How does a binder grip a surface where acidic side chains, exposed backbone and hydrophobic patches lie side by side? Polar groups that give up water need new partners, while nonpolar ones need a close fit. That is the problem facing a nanobody on the Rieske domain of YhfW, a putative 2Fe-2S protein from Bacillus subtilis. Every structure and binding effect here is predicted by computation, and none is measured.

The target: KPDVQFEDISPGEGKAVTINGRRAGAFRDETGCLHLVDTTCTHLGCEVEWNDSEHTWDCPCHGSRFKPSGEVVEGPAIKPLKQIDLD

The starting nanobody: EVQLQASGGGLVQAGGSLRLSCAASGRTFSNYASAWFRQAPGKEREFVTAISQTGSRTSYTDSVKGRFTISRDNAKNTVYLEMNSLKPEDTAVYYCATIYIIRTSSGTDTYYIVYWGQGTQVTVSS

Folding the sequences together gives this model.
Amino acid sequence: KPDVQFEDISPGEGKAVTINGRRAGAFRDETGCLHLVDTTCTHLGCEVEWNDSEHTWDCPCHGSRFKPSGEVVEGPAIKPLKQIDLD
Amino acid sequence: EVQLQASGGGLVQAGGSLRLSCAASGRTFSNYASAWFRQAPGKEREFVTAISQTGSRTSYTDSVKGRFTISRDNAKNTVYLEMNSLKPEDTAVYYCATIYIIRTSSGTDTYYIVYWGQGTQVTVSS
Repeated sequence: KPDVQFEDISPGEGKAVTINGRRAGAFRDETGCLHLVDTTCTHLGCEVEWNDSEHTWDCPCHGSRFKPSGEVVEGPAIKPLKQIDLD
Repeated sequence: EVQLQASGGGLVQAGGSLRLSCAASGRTFSNYASAWFRQAPGKEREFVTAISQTGSRTSYTDSVKGRFTISRDNAKNTVYLEMNSLKPEDTAVYYCATIYIIRTSSGTDTYYIVYWGQGTQVTVSS
């Protein structure tokens, strides 16, 4: 049995998940493909949270915002969220 | 849980065609992307082709582009591999799999195998 379950994530939705003991975020796009990011904000390391209204990962500490795939939308972060590989 | 049964293999002359089927049982087949892999004698299993859940995104390894076509019929819980212009180098056991397709920010794809199917032998004689 796989130990990673993304079946609950609908197209257009993001969800906080745990991958191999690490905090992560998963977003499913319109084709059904997954985008997996480390939810550690690249500014000062707070955990980002999914914003379902704006479809962004939002850092609650200093207001950085990231696209579902991890690119920076709004600082103070300047680097994208790290990409997660499943192996 | 998804169980996968590949079929349609056989012996064919070079230049010939085969159509492989991968029938799935279990709920949620349409929630997974699908892929075909192959393993030639003495070699590691290698990626051949993948198709997204809806069929809207496909990818192929370079050696099969233009010759192989992946498709799916979610109503029948089945994925197909149409193989044309077969070459002796295509001789392998072909495995279907359910996968997740993971897209990176650069637009490249990686694949995570969720369930493997049993293989079907394809032999292409010269």

Numbering is sequential along each chain, with no antibody scheme. At the start, the binder's CDR3 loop pairs its backbone with target Leu34 through Ile101 and Arg103, while its Tyr100 and Ile102 cover hydrophobic side chains. In CDR1, Tyr32 meets target Glu7, and in CDR2, Gln53 meets target Gly32. Each mutant is made from the best design so far, the incumbent, and compared with it.

## Q53A

Q: Does Q53A, in CDR2, help or hurt?

A: Neither, by prediction. Alanine gives up glutamine's hydrogen bond to the backbone of target Gly32 and only grazes that loop. New hydrogen bonds from binder Asn31 and Thr54 may compensate. The incumbent keeps Gln53.

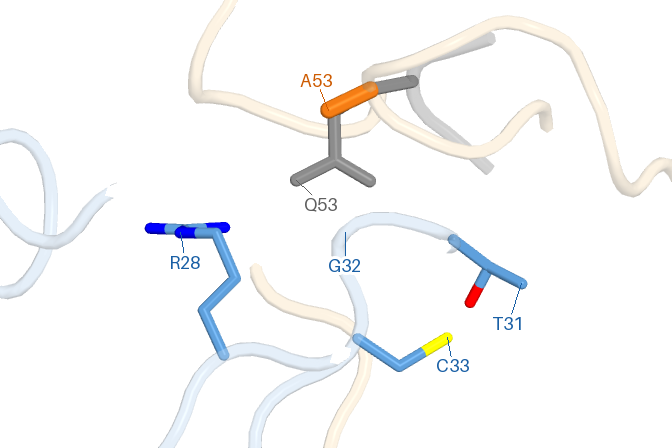
Q53A near target Arg28, Thr31 and Gly32, with the old side chain gray, the new one orange and target residues blue. Only one of the repeated predictions is pictured each time, with dashes for its possible hydrogen bonds; the discussion ignores those that don't recur across predictions.

## Y32N

Q: Should Y32N, in CDR1, be considered a downgrade?

A: No, it is modelled as a lateral move. Asparagine, like tyrosine, touches and hydrogen-bonds to target Glu7, which suggests that the ring is dispensable. Tyrosine stays.

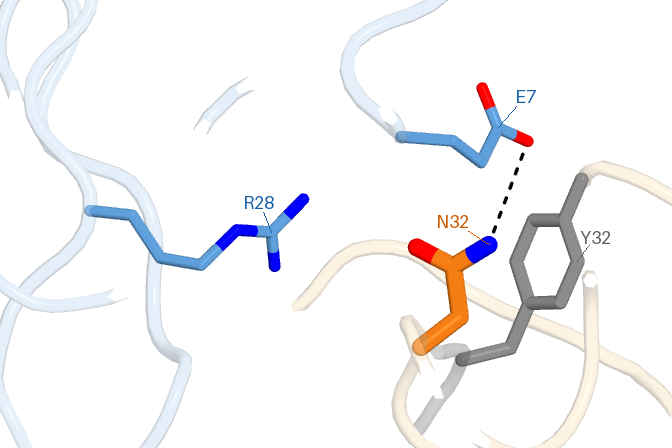
Y32N beside target Glu7 and Arg28.

## S105R

Q: What does S105R, in CDR3, do to complex formation?

A: It is predicted to favor it. Serine offers only a backbone hydrogen bond to target Gln83. Arginine keeps this, lies against target Glu71, Pro80 and Gln83, and hydrogen-bonds to the backbone of Ser69 and Leu81. Reaching this unused surface probably explains the gain, and the mutant becomes the incumbent.

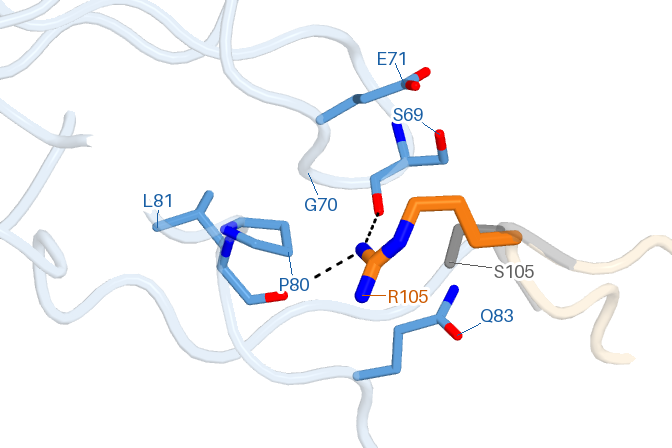
S105R among target Ser69, Glu71, Pro80, Leu81 and Gln83.

## S56T

Q: Would S56T, in CDR2, be preferred over the incumbent?

A: Yes, it is expected to bind better, and it is carried forward. Both side chains merely brush target Thr31, so the benefit looks indirect. Binder Ser52 and Thr54 gain contacts with that threonine, while binder Gln53 shifts its hydrogen bond from target Gly32 to Arg28. The branched side chain may settle the loop differently.

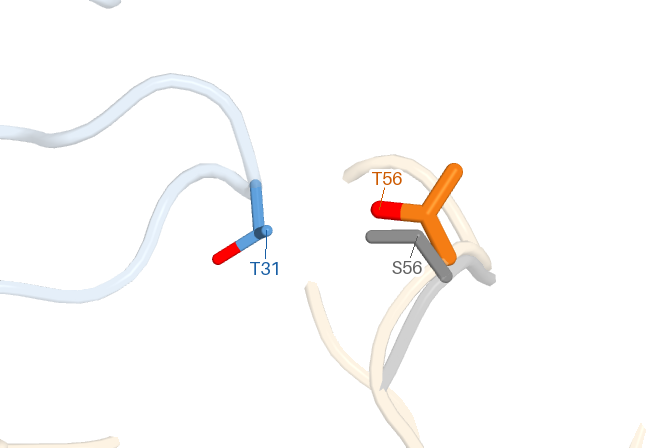
S56T next to target Thr31.

## T110F

Q: Is T110F, in CDR3, a gain, a loss or neutral for binding?

A: Neutral, as computed. Threonine scarcely reaches target Asp85, and phenylalanine finds no lasting partner, so its ring apparently adds nothing to the interface. Binder Gln53 gains a backbone hydrogen bond with target Thr31, but the incumbent stands.

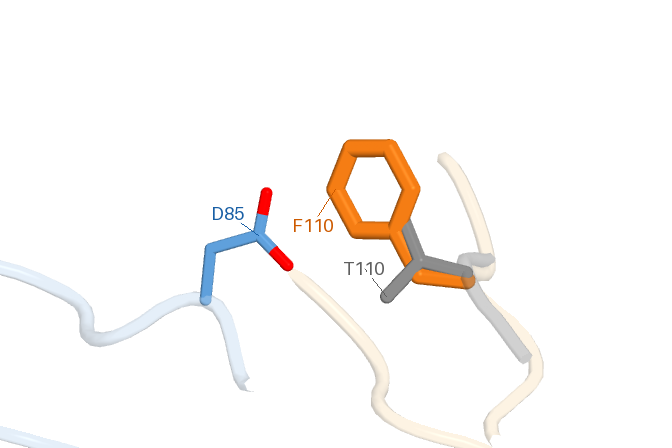
T110F with target Asp85.

## T104L

Q: Does T104L, in CDR3, help or hurt?

A: Neither, in the prediction. Leucine rests against target Gln83, which threonine hardly meets, but nonpolar contact with this polar residue seems to be worth little. Threonine is retained.

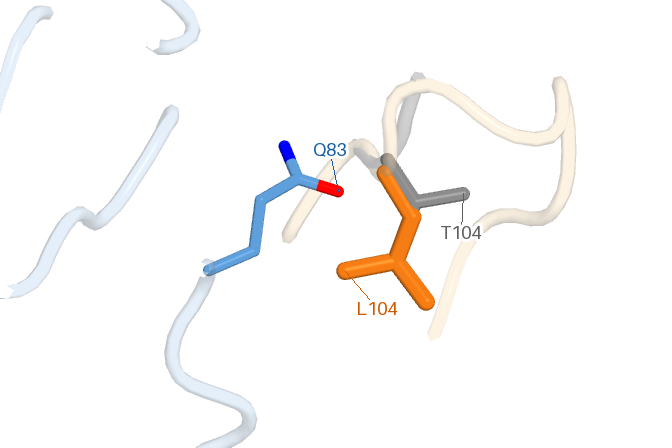
T104L beside target Gln83.

## Q53K

Q: Should we count Q53K, in CDR2, as a downgrade?

A: Yes, a large predicted one. Glutamine hydrogen-bonds to target Arg28 and sits against Gly32. With lysine, the nanobody adopts a different pose, in which this residue's backbone bonds to target Asp87. A positive charge near the target's arginine may disfavor the original arrangement. Glutamine stays.

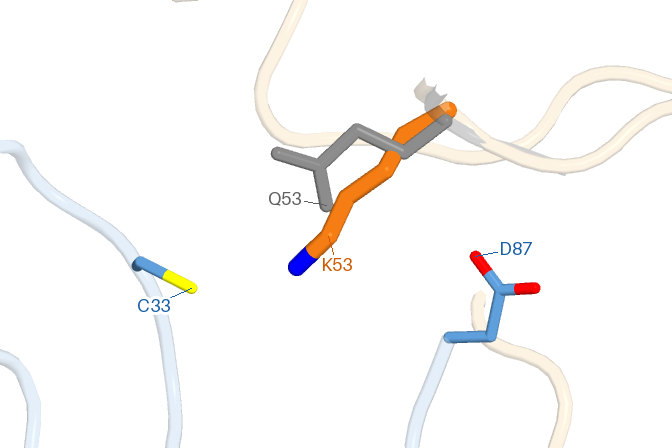
Q53K with target Cys33 and Asp87, the old binder laid onto the new pose.

## Y32I

Q: How does Y32I, in CDR1, affect complex formation?

A: It is predicted to disfavor it, and is dropped. Isoleucine still touches target Glu7, but its side chain cannot hydrogen-bond, and CDR2 also loses contacts with target Arg28 and Thr31. Since asparagine is tolerated here, a hydrogen-bond donor appears to matter more than bulk.

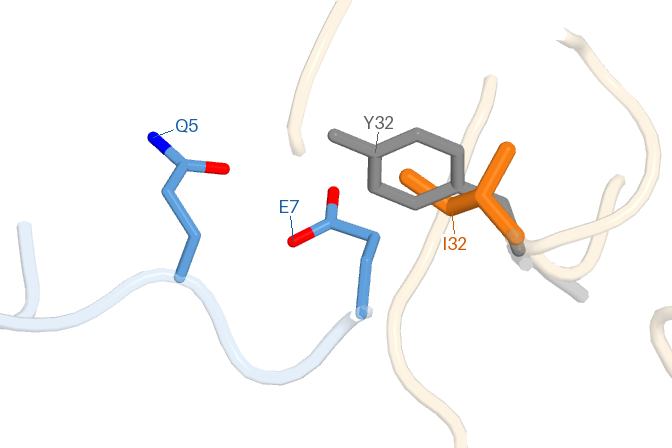
Y32I near target Gln5 and Glu7.

## I101W

Q: Would I101W, in CDR3, be preferred for engaging the target?

A: Yes, its modelled binding is better, making it the incumbent. Like isoleucine, tryptophan lies against target Cys33 and pairs its backbone with Leu34. The broad ring may cover the surface more fully, but the unchanged contacts do not explain the gain.

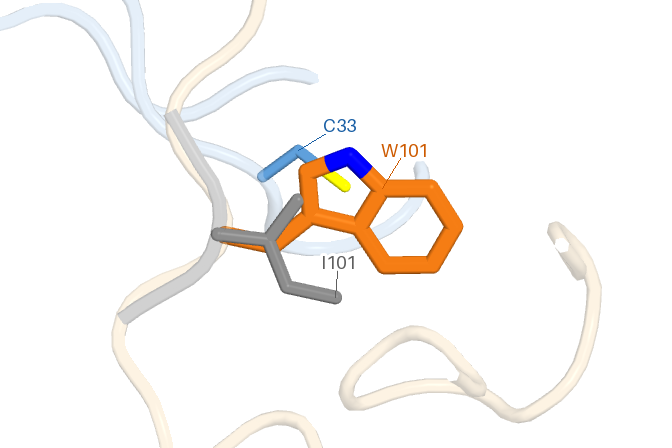
I101W beside target Cys33.

## R105G

Q: How should we label R105G, in CDR3: gain, loss or neutral?

A: A predicted loss. Glycine preserves the backbone hydrogen bond to target Gln83 but surrenders all of arginine's side-chain contacts, including those with target Glu71 and Pro80. This supports the idea that covering the patch matters. Arginine remains.

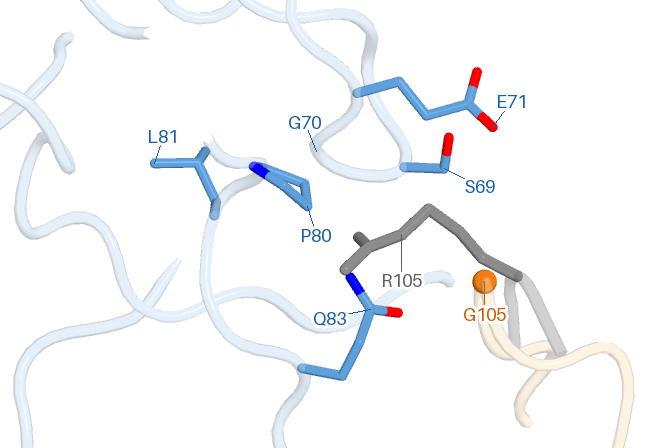
R105G among target Ser69, Glu71, Pro80, Leu81 and Gln83.

## Y100R

Q: Does Y100R, in CDR3, help or hurt?

A: It hurts predicted binding. Both residues contact target Phe6 and Leu34, and arginine replaces tyrosine's hydrogen bond to target Glu7 with a salt bridge. However, binder Tyr32 loses its own bond to that glutamate, and binder Tyr112 leaves target Pro2. The charge pair apparently cannot repay these losses, so tyrosine stays.

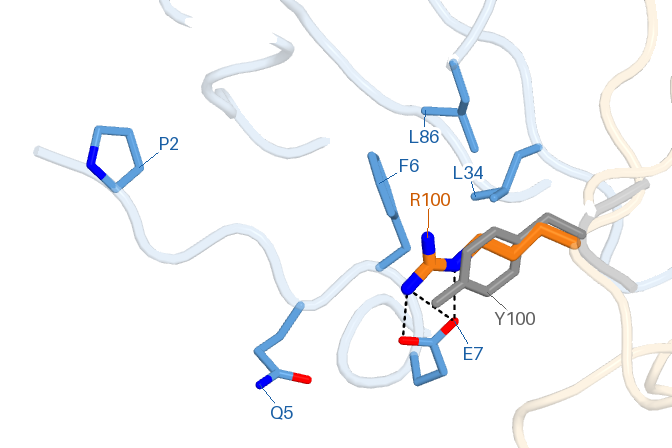
Y100R with target Pro2, Phe6, Glu7 and Leu34.

## I102L

Q: Is I102L, in CDR3, a step down from the incumbent?

A: No, the computed move is essentially sideways. Leucine keeps isoleucine's contacts with target Leu36 and Leu86 and adds Leu34. This hydrophobic patch seems to accept either shape, and isoleucine is kept.

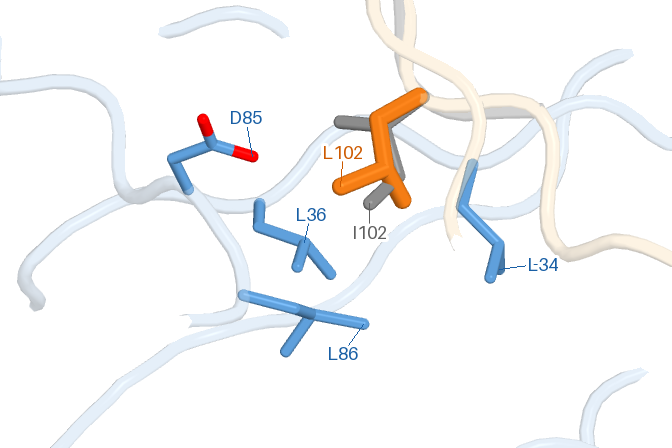
I102L among target Leu34, Leu36 and Leu86.

## N31D

Q: What should we expect of N31D, in CDR1?

A: It is predicted to leave complex formation unaffected. Aspartate sits against target Glu7 as asparagine does, with no evident net penalty for like charges, perhaps because water screens them. Binder Tyr100 picks up contact with target Pro2, but the incumbent is unchanged.

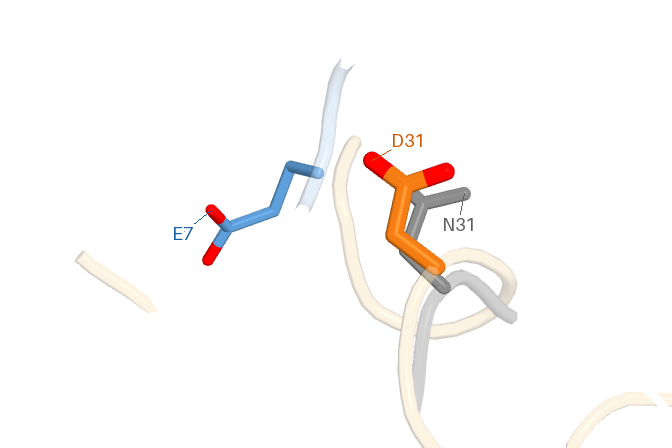
N31D next to target Glu7.

## T104H

Q: Would T104H, in CDR3, be preferred over the incumbent?

A: No, neither is expected to bind better. Where threonine skims target Gln83, histidine hydrogen-bonds to target Asp85, and binder Tyr100 gains contact with target Leu86. The new bond may simply replace one to water. Threonine stays.

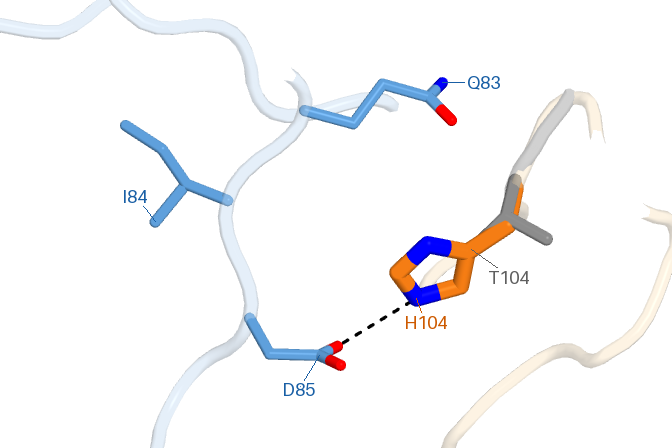
T104H near target Gln83, Ile84 and Asp85.

## T54N

Q: Is T54N, in CDR2, a gain, a loss or neutral?

A: Neutral, by prediction. Asparagine retains the packing and backbone pairing with target Thr31, while the side-chain hydrogen bond moves from that residue's backbone to that of target Glu30. Binder Ser52 loses its bond to target Thr31. The exchange appears roughly even and is not adopted.

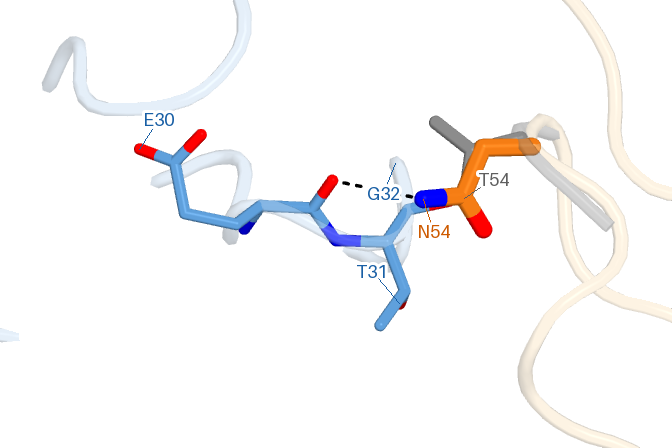
T54N beside target Glu30, Thr31 and Gly32.

## R105I

Q: Does R105I, in CDR3, help or hurt?

A: Neither, as modelled. Isoleucine lacks arginine's side-chain hydrogen bonds, but keeps the backbone bond to target Gln83 and covers Ser69, Gly70, Glu71, Pro80 and Gln83. Given that serine and glycine fare worse than arginine, coverage seems more important than charge. The incumbent keeps arginine.

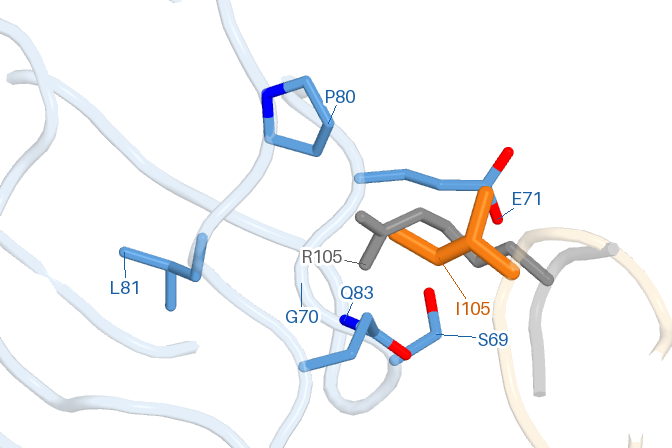
R105I among target Ser69, Gly70, Glu71, Pro80 and Gln83.

## R103T

Q: Should R103T, in CDR3, be considered a downgrade?

A: Yes, predicted binding is far worse. Threonine maintains backbone pairing with target Leu34 and contact with His35, but loses the salt bridge to target Asp29 and the contact with Cys33. Arginine's charge and length may both matter, though this substitution cannot separate them. Arginine stays.

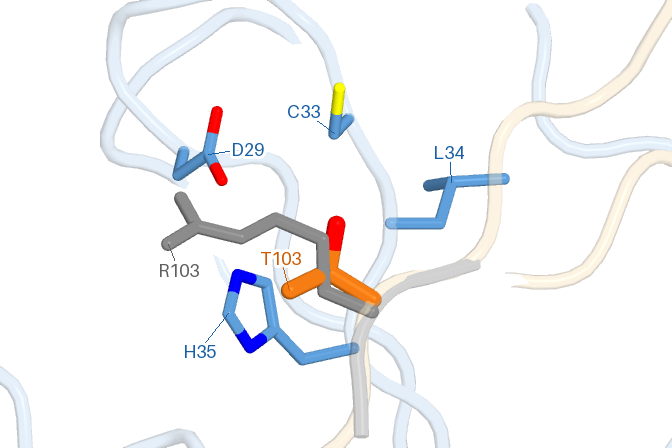
R103T with target Asp29, Cys33, Leu34 and His35.

## I102D

Q: What does I102D, in CDR3, do to complex formation?

A: It is predicted to disfavor it strongly, and is rejected. The mutant cannot be placed reliably on the target, so its contacts are unknown. Isoleucine sits against target Leu36 and Leu86, where a carboxylate would presumably shed water without finding a polar partner.

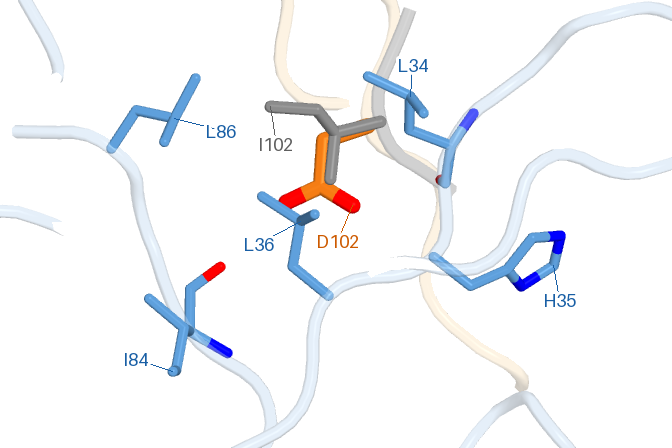
I102D laid onto the earlier design's pose, near target Leu34, Leu36 and Leu86.

## What the target wants

The best design carries S56T, I101W and S105R. It has a confidently modelled interface and is predicted to bind far better than the starting nanobody.

Its sequence: EVQLQASGGGLVQAGGSLRLSCAASGRTFSNYASAWFRQAPGKEREFVTAISQTGTRTSYTDSVKGRFTISRDNAKNTVYLEMNSLKPEDTAVYYCATIYWIRTRSGTDTYYIVYWGQGTQVTVSS

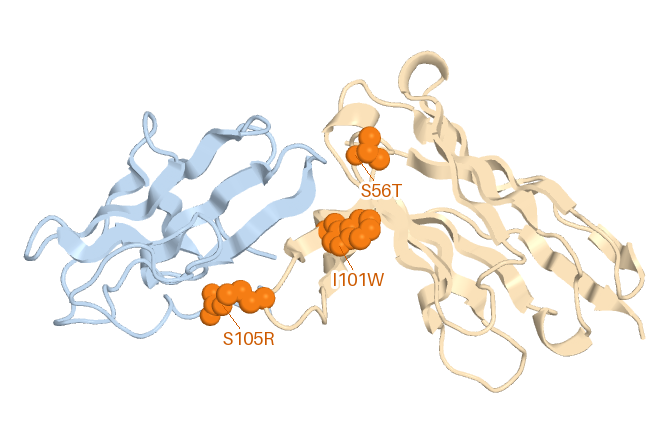
The final complex, with the target pale blue, the binder pale orange and the side chains changed by S56T, I101W and S105R as orange spheres.

The predictions favor a CDR3 that pairs its backbone with the target strand at Leu34. Along that stretch of the binder, they prefer tyrosine to arginine at 100, tryptophan to isoleucine at 101, an aliphatic side chain at 102 for the target's leucines, and arginine at 103 to reach target Asp29. Binder position 105 does best with enough side chain to cover the patch around target Pro80, whether arginine or isoleucine.

Outside CDR3, they favor a hydrogen-bond donor at binder position 32 for target Glu7, and threonine at 56, which may help CDR2 settle around target Thr31. They argue most strongly against aspartate at 102, threonine at 103 and lysine at 53. Extra contacts at 104 and extra bulk at 110 bring no predicted benefit.